# Nanobody design against a Bacillales PTS EIIA type-4 domain-containing protein

Target sequence: MVRIIIATHGELAKSLIETAELIIGTNHQMSYFCMTKSKSGEVGKKELTELIYSDTLTDLVIFTDVYGGSVNNICSEILLSLPENETFHLVSGVNLPMILTTIMTSYNEDSLEAILTESIKEGRNGIKYINELVKGVV

Starting nanobody, numbered sequentially along the chain: EVQLQASGGGLVQAGGSLRLSCAASRSILAYLRTGWYRQAPGKQRELVASIEANGDTNYPDSVKGRFAISRDNAENTVYLQMNSLKPEDTAVYYCNTIRFSGSEFWGQGTQVTVSS

Modelled complex:
């Protein structure tokens, strides 16, 4: 069982969860954080910290949007500040295949690292430039 | 890596029934589209049934009403119930699944032979 937080600028995180639920149904451990225009970095960090610590017994993955953006940086700061015996996993550049694969594989894998290796691979493999793919079709 | 095993084929008289099974090596079939295909000698592989993650099913006209696809999530298995079999249903039957990247995995086939 894996707990998933999607943390993005704007309302993207909420929309990603809603869309994932359309594809594979509900009843998965997902929550969102949305960094809105009026929210300061200090308030955002406080809210993310509270969300992260709301359940400390379940393995946690946080997916963010832009690598090195404010949301990713806040999550990175929290990760680096954790006590020696605590951790979570943090991945930037989220997309639907990555989220869906994480949910699907969370019931089969022993380690979150193995789950994320597959999820990142599926997220990358699902990105296609269709115009190039069809050039070879006669 | 997902491995699929199709089984349950055999020899049956026309009008008879068979139930094929597609078992996955990992617990994934509840989340992925699964399709059954068949290929007769000298013909192209054709879809005969599909089931989506949400449970929606689809069939071509040639088998509609005779074939039924179903899924058992607890056993990680997708079934194809084939009724009122005809000699033209004779083929090797394959299952596949499509991952979220769009990549397809194919199982080894199982032979179905319908005698007149």
């Amino acid at each position: 069982m894996v707990r998933i937080i999607i943390a993005t600028h704007g309302e993207l995180a909420k929309s990603l969860i809603e869309t994932a639920e359309l594809i594979i149904g509900t009843n998965h451990q997902m929550s969102y954080f949305c960094m809105t225009k009026s929210k300061s970095g200090e308030v955002g960090k406080k809210e993310l910290t509270e969300l992260i610590y709301s359940d400390t017994l379940t393995d946690l993955v946080i997916f963010t949007d832009v690598y090195g953006g404010s949301v990713n940086n806040i999550c990175s700061e929290i990760l680096l500040s954790l006590p020696e015996n605590e951790t979570f996993h943090l991945v930037s550049g989220v997309n639907l295949p990555m989220i869906l694969t994480t949910i699907m594989t969370s019931y089969n894998e022993d380690s979150l690292e193995a789950i994320l290796t597959e999820s990142i691979k599926e997220g990358r493999n699902g990105i296609k430039y269709i115009n190039e793919l069809v050039k070879g079709v006669v | 890596e997902v491995q699929l095993q199709a089984s349950g084929g055999g020899l049956v008289q026309a009008g008879g029934s068979l139930r094929l099974s597609c078992a996955a090596s990992r617990s994934i079939l509840a989340y992925l589209r699964t399709g059954w295909y068949r290929q007769a000698p000298g013909k192209q592989r054709e879809l005969v049934a599909s089931i989506e993650a949400n449970g929606d099913t689809n069939y071509p006209d040639s088998v509609k009403g005779r074939f039924a696809i179903s899924r058992d999530n607890a056993e990680n298995t997708v079934y194809l119930q084939m009724n009122s079999l005809k000699p033209e249903d004779t083929a090797v039957y394959y299952c596949n699944t499509i991952r979220f990247s769009g990549s397809e995995f194919w199982g080894q086939g199982t032979q179905v032979t319908v005698s007149s």

All structures and changes in binding here come from computation, and none has been measured.

## 1. Binder positions 99 and 100

Engineered into the starting design, our first reference, arginine 99 to tryptophan and phenylalanine 100 to valine greatly loosen predicted binding. In the reference's CDR3, Arg99 forms salt bridges with target Glu118 and Glu122, while Phe100 rests against target Ile24, Pro97, Leu100, Thr101 and Met104. The mutant cannot be placed reliably. Valine is probably too small for that largely hydrophobic patch, though the tryptophan may also contribute.

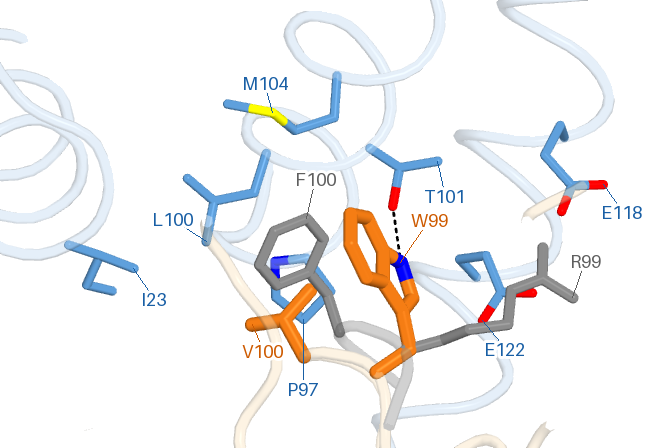
Arginine 99 to tryptophan and phenylalanine 100 to valine near target Pro97, Met104, Glu118 and Glu122, with old side chains gray, new ones orange and target residues blue. Each close-up shows one of several predicted models, with close polar atoms joined by dashes; the text counts only contacts that most of the models share.

## 2. Binder positions 27 and 28

Serine 27 to valine with isoleucine 28 to tryptophan, both in CDR1, is expected to weaken binding sharply. Ser27 only grazes target Met104 and Asn108, and Ile28 leans on Met104. No dependable binding arrangement emerges, perhaps because the larger side chains crowd this helix. The reference stays.

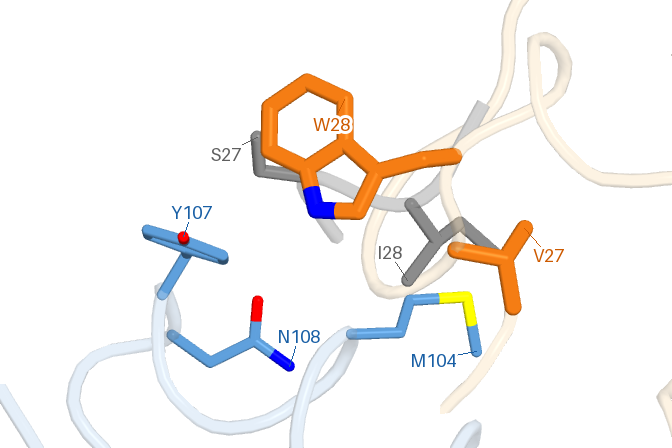
Serine 27 to valine and isoleucine 28 to tryptophan beside target Met104, Tyr107 and Asn108.

## 3. Binder positions 98 and 99

Carrying isoleucine 98 to valine and arginine 99 to threonine, the nanobody is predicted to be a stronger binder than the reference. Position 98 makes no lasting target contact in either form. Thr99 replaces the arginine's salt bridges with a hydrogen bond to target Glu122, which suggests that a short polar side chain suffices here. Both edits enter the reference.

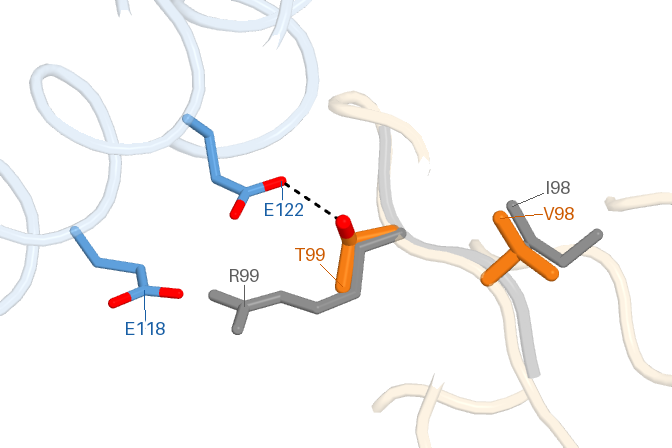
Isoleucine 98 to valine and arginine 99 to threonine with target Glu118 and Glu122.

## 4. Binder positions 26 and 54

Assuming the binder acquires arginine 26 to serine and asparagine 54 to leucine, the complex is predicted to be less stable. In the reference, CDR1's Arg26 lies against target Asn108 and pairs with Asp110, while CDR2's Asn54 brushes target Ile23. Serine cannot form that salt bridge, which may matter, but the mutant's placement is too uncertain to tell. Neither edit is kept.

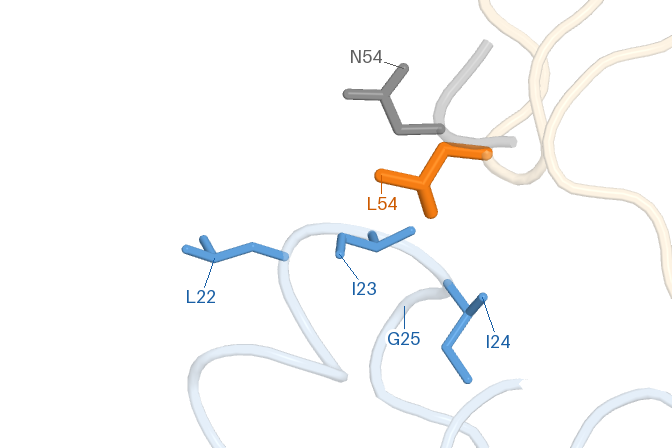
Asparagine 54 to leucine beside target Leu22, Ile23, Ile24 and Gly25.

## 5. Binder positions 101 and 103

Swap in serine 101 to phenylalanine and serine 103 to leucine, and the model gives a much weaker binder. Ser101 hydrogen-bonds to target Glu122 through both backbone and side chain and sits against Asn125. Ser103 just reaches Glu122. The mutant has no trustworthy position on the target, plausibly because bulky nonpolar groups suit this polar surface poorly. Both serines stay.

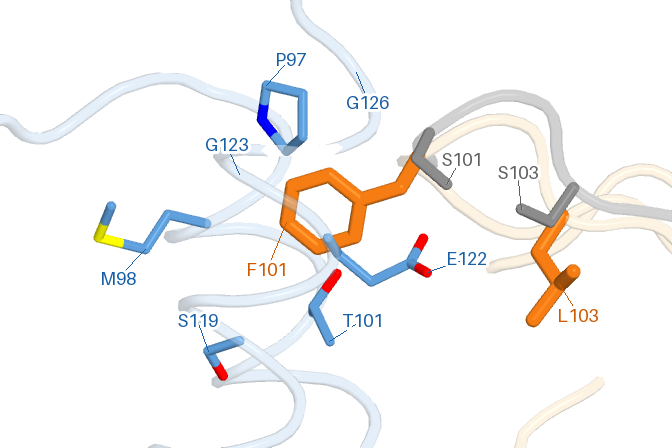
Serine 101 to phenylalanine and serine 103 to leucine, overlaid on the reference pose near target Pro97, Glu122 and Gly126.

## 6. Binder positions 26 and 53

Introduced into the reference, arginine 26 to proline and alanine 53 to proline markedly loosen computed binding. Arg26 normally meets target Asn108 and Asp110, and Ala53 in CDR2 touches target Ile24. The mutant's contacts cannot be assigned. Proline restricts the backbone and lacks an amide hydrogen, so either loop may be distorted. The edits are dropped.

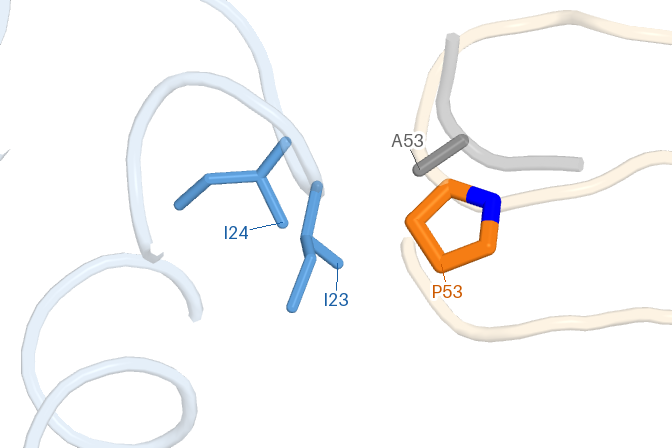
Alanine 53 to proline next to target Ile23 and Ile24.

## 7. Binder positions 27 and 100

Serine 27 to threonine with phenylalanine 100 to leucine is expected to weaken binding greatly. The reference has a backbone hydrogen bond from Ser27 to target Asn108, and the Phe100 ring covers the patch around target Leu100 and Met104. The mutant finds no convincing fit. Leucine is hydrophobic but may not replace a broad, flat ring, although the threonine's effect cannot be separated out. The reference stands.

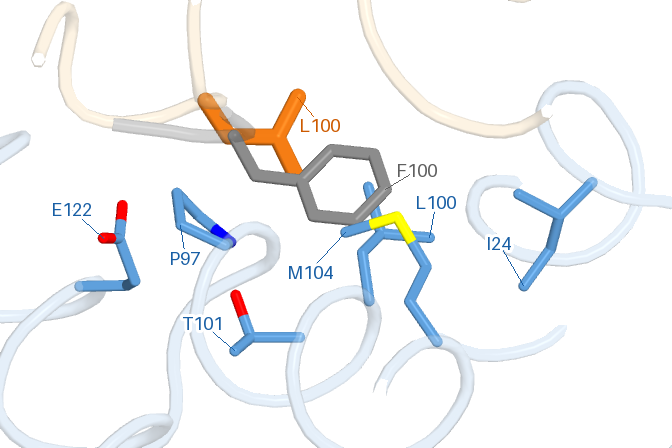
Phenylalanine 100 to leucine among target Ile24, Pro97, Leu100, Thr101 and Met104.

## 8. Binder positions 30, 53 and 101

With alanine 30 to threonine, alanine 53 to isoleucine and serine 101 to glycine, the nanobody is predicted to bind more strongly than the reference. Thr30 reaches target Thr105, where alanine had no stable contact. Ile53 extends the alanine's contact with target Ile24 to Ile23 and Met104. Gly101 gives up the serine hydroxyl, but its backbone hydrogen-bonds to target Glu122, Asn125 and the backbone of Gly126, perhaps because glycine allows a closer approach.

The nanobody also shifts. Its Arg26 and Ser27 lose their hold on target Asn108, and its Ile28 leaves target Met104. In exchange, binder Arg26 pairs with target Glu118, binder Thr99 settles against Glu122, and binder Ser103 hydrogen-bonds to Asn125. The gain cannot be credited to any one edit, and all three join the reference.

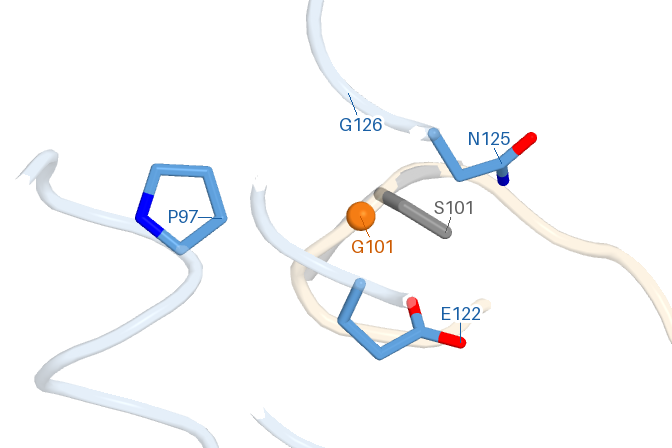
Serine 101 to glycine with target Pro97, Glu122, Asn125 and Gly126.

## 9. Binder positions 26 and 27

If the binder takes arginine 26 to histidine and serine 27 to tyrosine, the modelled complex is far less stable. Shorter and mostly uncharged, histidine is unlikely to keep Arg26's salt bridge with target Glu118. Tyrosine adds bulk where Ser27 skims target Asn108. The mutant's placement is unresolved, so both explanations are tentative. Neither edit is retained.

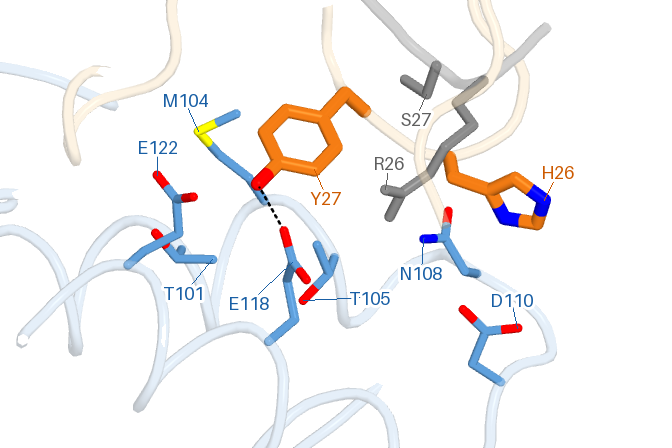
Arginine 26 to histidine and serine 27 to tyrosine near target Asn108, Asp110 and Glu118.

## 10. Binder positions 53 and 101

Swap in isoleucine 53 to histidine and glycine 101 to aspartate, and the binder is predicted to end up much weaker. Histidine brings polarity to the spot where Ile53 meets target Ile23, Ile24 and Met104. Aspartate adds a negative side chain where the Gly101 backbone binds target Glu122. Either could explain why no reliable complex emerges. The reference is unchanged.

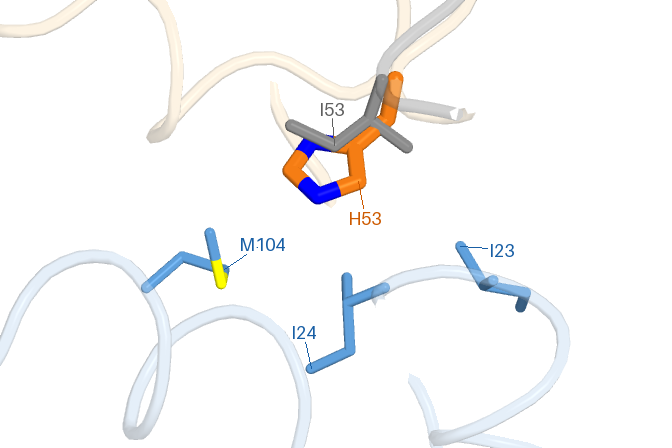
Isoleucine 53 to histidine, overlaid on the reference pose beside target Ile23, Ile24 and Met104.

## 11. Binder positions 34 and 103

Built into the reference, threonine 34 to leucine and serine 103 to arginine tighten predicted binding. Position 34 in CDR1 has no persistent target contact before or after. Arg103 trades the serine's hydrogen bond to target Asn125 for a salt bridge with Glu122, and lies along target Lys121 and Asn125. These contacts may outweigh repulsion from the positive Lys121, though the leucine could help indirectly. Both edits carry forward.

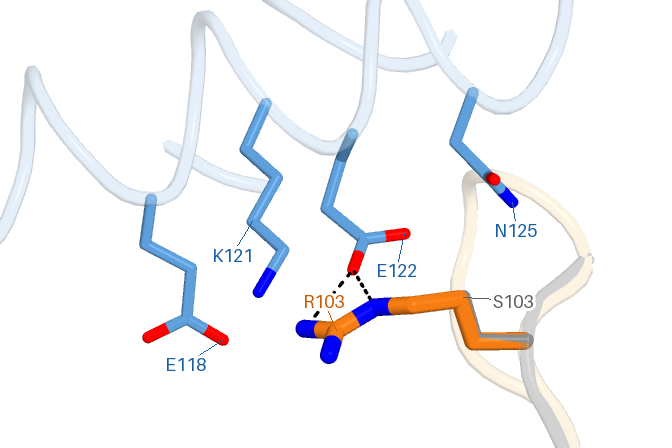
Serine 103 to arginine with target Glu118, Lys121, Glu122 and Asn125.

## 12. Binder positions 99 and 103

Threonine 99 to arginine with arginine 103 to serine is expected to weaken binding. Arg99 regains its salt bridge to target Glu118 but loses the threonine's hydrogen bond to Glu122. Ser103 hydrogen-bonds to target Glu122 and Asn125 in place of the arginine's salt bridge and packing. Binder Arg26 also pairs with target Asp110. The net charge is the same, so its position seems to matter. The reference keeps Thr99 and Arg103.

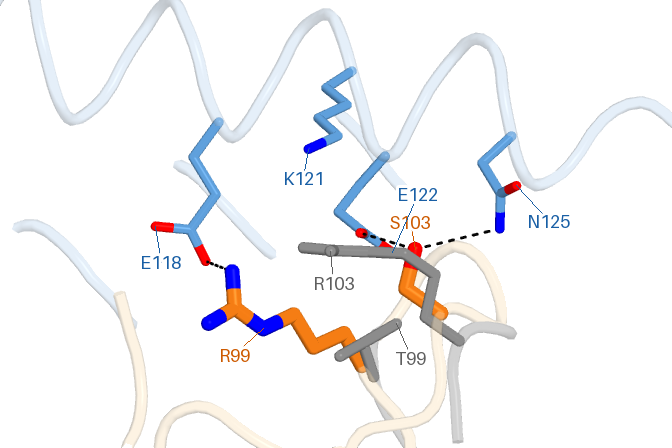
Threonine 99 to arginine and arginine 103 to serine facing target Glu118, Lys121, Glu122 and Asn125.

## 13. Binder positions 27 and 103

Carrying serine 27 to leucine and arginine 103 to asparagine, the mutant is modelled as a far weaker binder than the reference. Neutral asparagine cannot keep Arg103's salt bridge to target Glu122, and leucine enlarges a residue that only glances off target Asn108. With no credible placement for the mutant, the two effects cannot be told apart. Both edits are discarded.

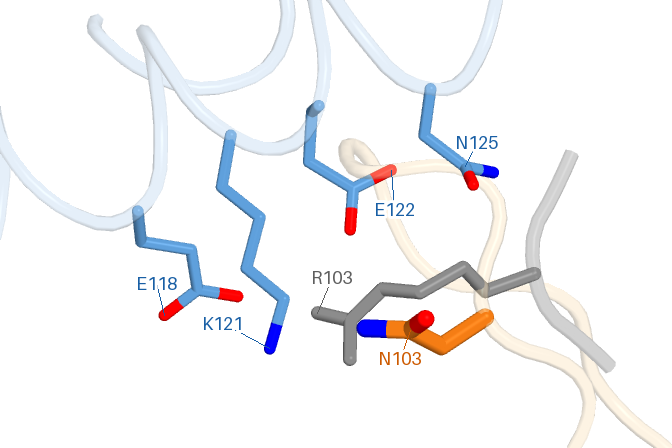
Arginine 103 to asparagine, overlaid on the reference pose near target Glu118, Lys121, Glu122 and Asn125.

## 14. Binder positions 100 and 101

Assuming the binder acquires phenylalanine 100 to leucine and glycine 101 to proline, the computed complex is much less stable. Leucine removes the ring that contacts target Ile24, Leu100 and Met104. Proline stiffens the backbone that bonds to target Glu122, Asn125 and Gly126, and removes its amide hydrogen. The mutant's binding mode is uncertain, and either loss could be responsible. The reference remains.

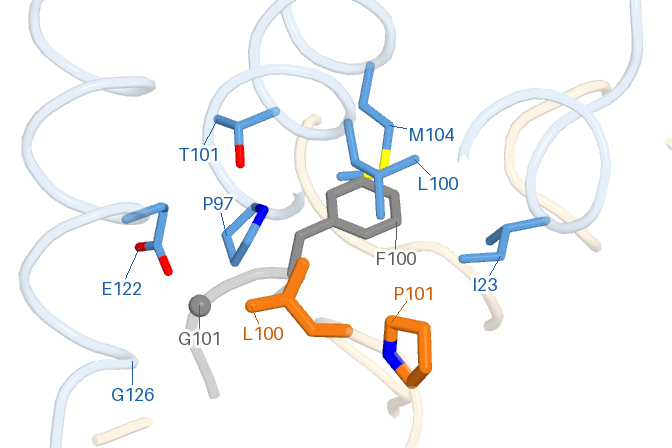
Phenylalanine 100 to leucine and glycine 101 to proline near target Leu100, Met104, Glu122 and Gly126.

## 15. Binder positions 33 and 52

Swap in arginine 33 to methionine and glutamate 52 to methionine, and the model gives a stronger binder. Neither position, in CDR1 and CDR2 respectively, contacts the target consistently before or after. Binder Phe100 recovers its contact with target Pro97, hinting at a loop adjustment, but the edited residues' own contacts do not explain the gain. This mutant becomes the reference.

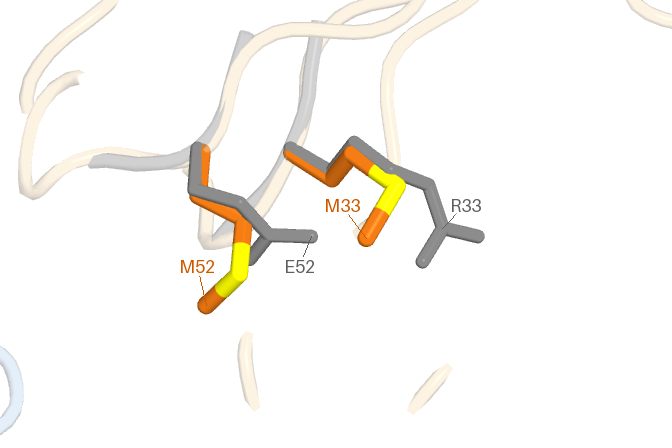
Arginine 33 to methionine and glutamate 52 to methionine, with no target residue near enough to draw.

## 16. Binder positions 32 and 103

Engineered into the reference, leucine 32 to phenylalanine and arginine 103 to asparagine loosen predicted binding. Phe32 in CDR1 presses on target Ile23, which leucine only brushed. Arg103 now bridges target Glu118 and Glu122, whereas Asn103 offers hydrogen bonds to Glu122 and Asn125. Although binder Arg26 picks up target Glu118, binder Ile53 loses target Ile23 and Ile24, and binder Phe100 loses Pro97. The lost salt bridges and packing probably outweigh the gains. Neither edit is kept.

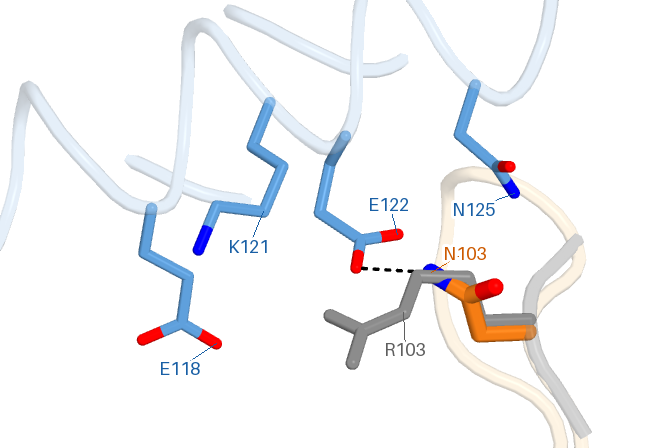
Arginine 103 to asparagine with target Glu118, Lys121, Glu122 and Asn125.

## 17. Binder positions 54 and 103

Asparagine 54 to isoleucine with arginine 103 to lysine is expected to weaken binding substantially. Ile54 rests on target Ile23, where asparagine made only slight contact with Leu22 and Ile23. Lys103 keeps the positive charge but loses the salt bridges, scarcely reaching target Glu122 and Asn125. Binder Phe100 again loses target Pro97. Arginine's reach and forked tip may matter beyond its charge, though the isoleucine could share the cost. The reference stays.

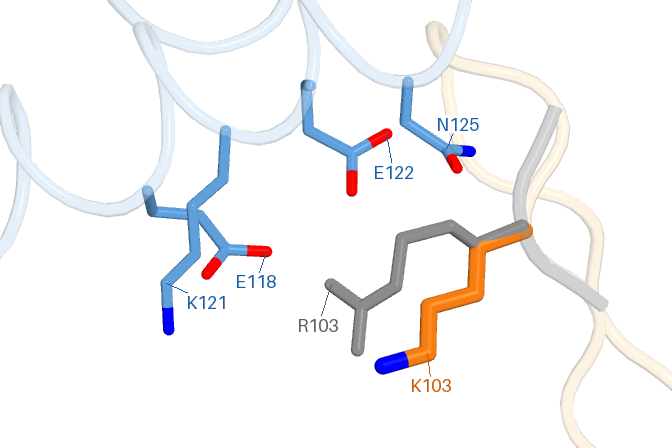
Arginine 103 to lysine with target Glu118, Lys121, Glu122 and Asn125.

## Final design

The best design is mutant 15, which combines the edits of mutants 3, 8, 11 and 15. It is predicted to bind far better than the starting nanobody, with moderate confidence in the modelled interface.

Final sequence: EVQLQASGGGLVQAGGSLRLSCAASRSILTYLMLGWYRQAPGKQRELVASIMINGDTNYPDSVKGRFAISRDNAENTVYLQMNSLKPEDTAVYYCNTVTFGGREFWGQGTQVTVSS

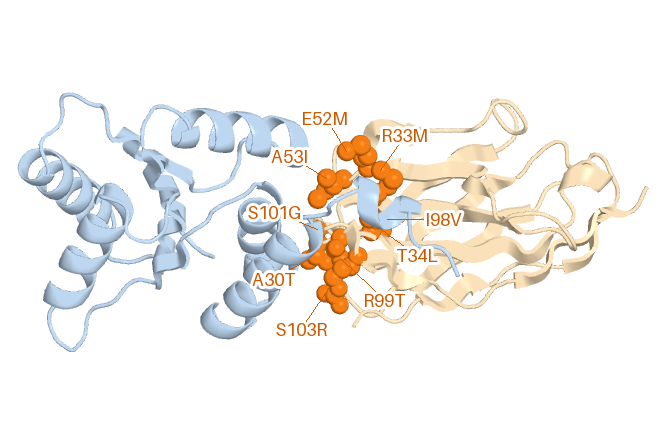
The final complex, with the target pale blue, the binder pale orange and side chains that differ from the start as orange spheres.

## What the target wants

On the target's hydrophobic surface, the predictions favor an aromatic Phe100 over Ile24, Pro97, Leu100, Thr101 and Met104, and an aliphatic Ile53 against Ile23, Ile24 and Met104. Binder Thr30 adds contact with target Thr105.

Along the target's polar stretch from Glu118 to Gly126, they favor a short hydrogen-bonding Thr99, a Gly101 with its backbone free to bond, and an Arg103 that reaches Glu118 and Glu122.

They disfavor mutants with smaller aliphatic residues at binder position 100, bulky, acidic or proline residues at 101, histidine or proline at 53, larger residues at 27, or replacements for Arg26 or Arg103. Every mutant combines edits, so these are trends across combinations and do not establish the effect of any single residue.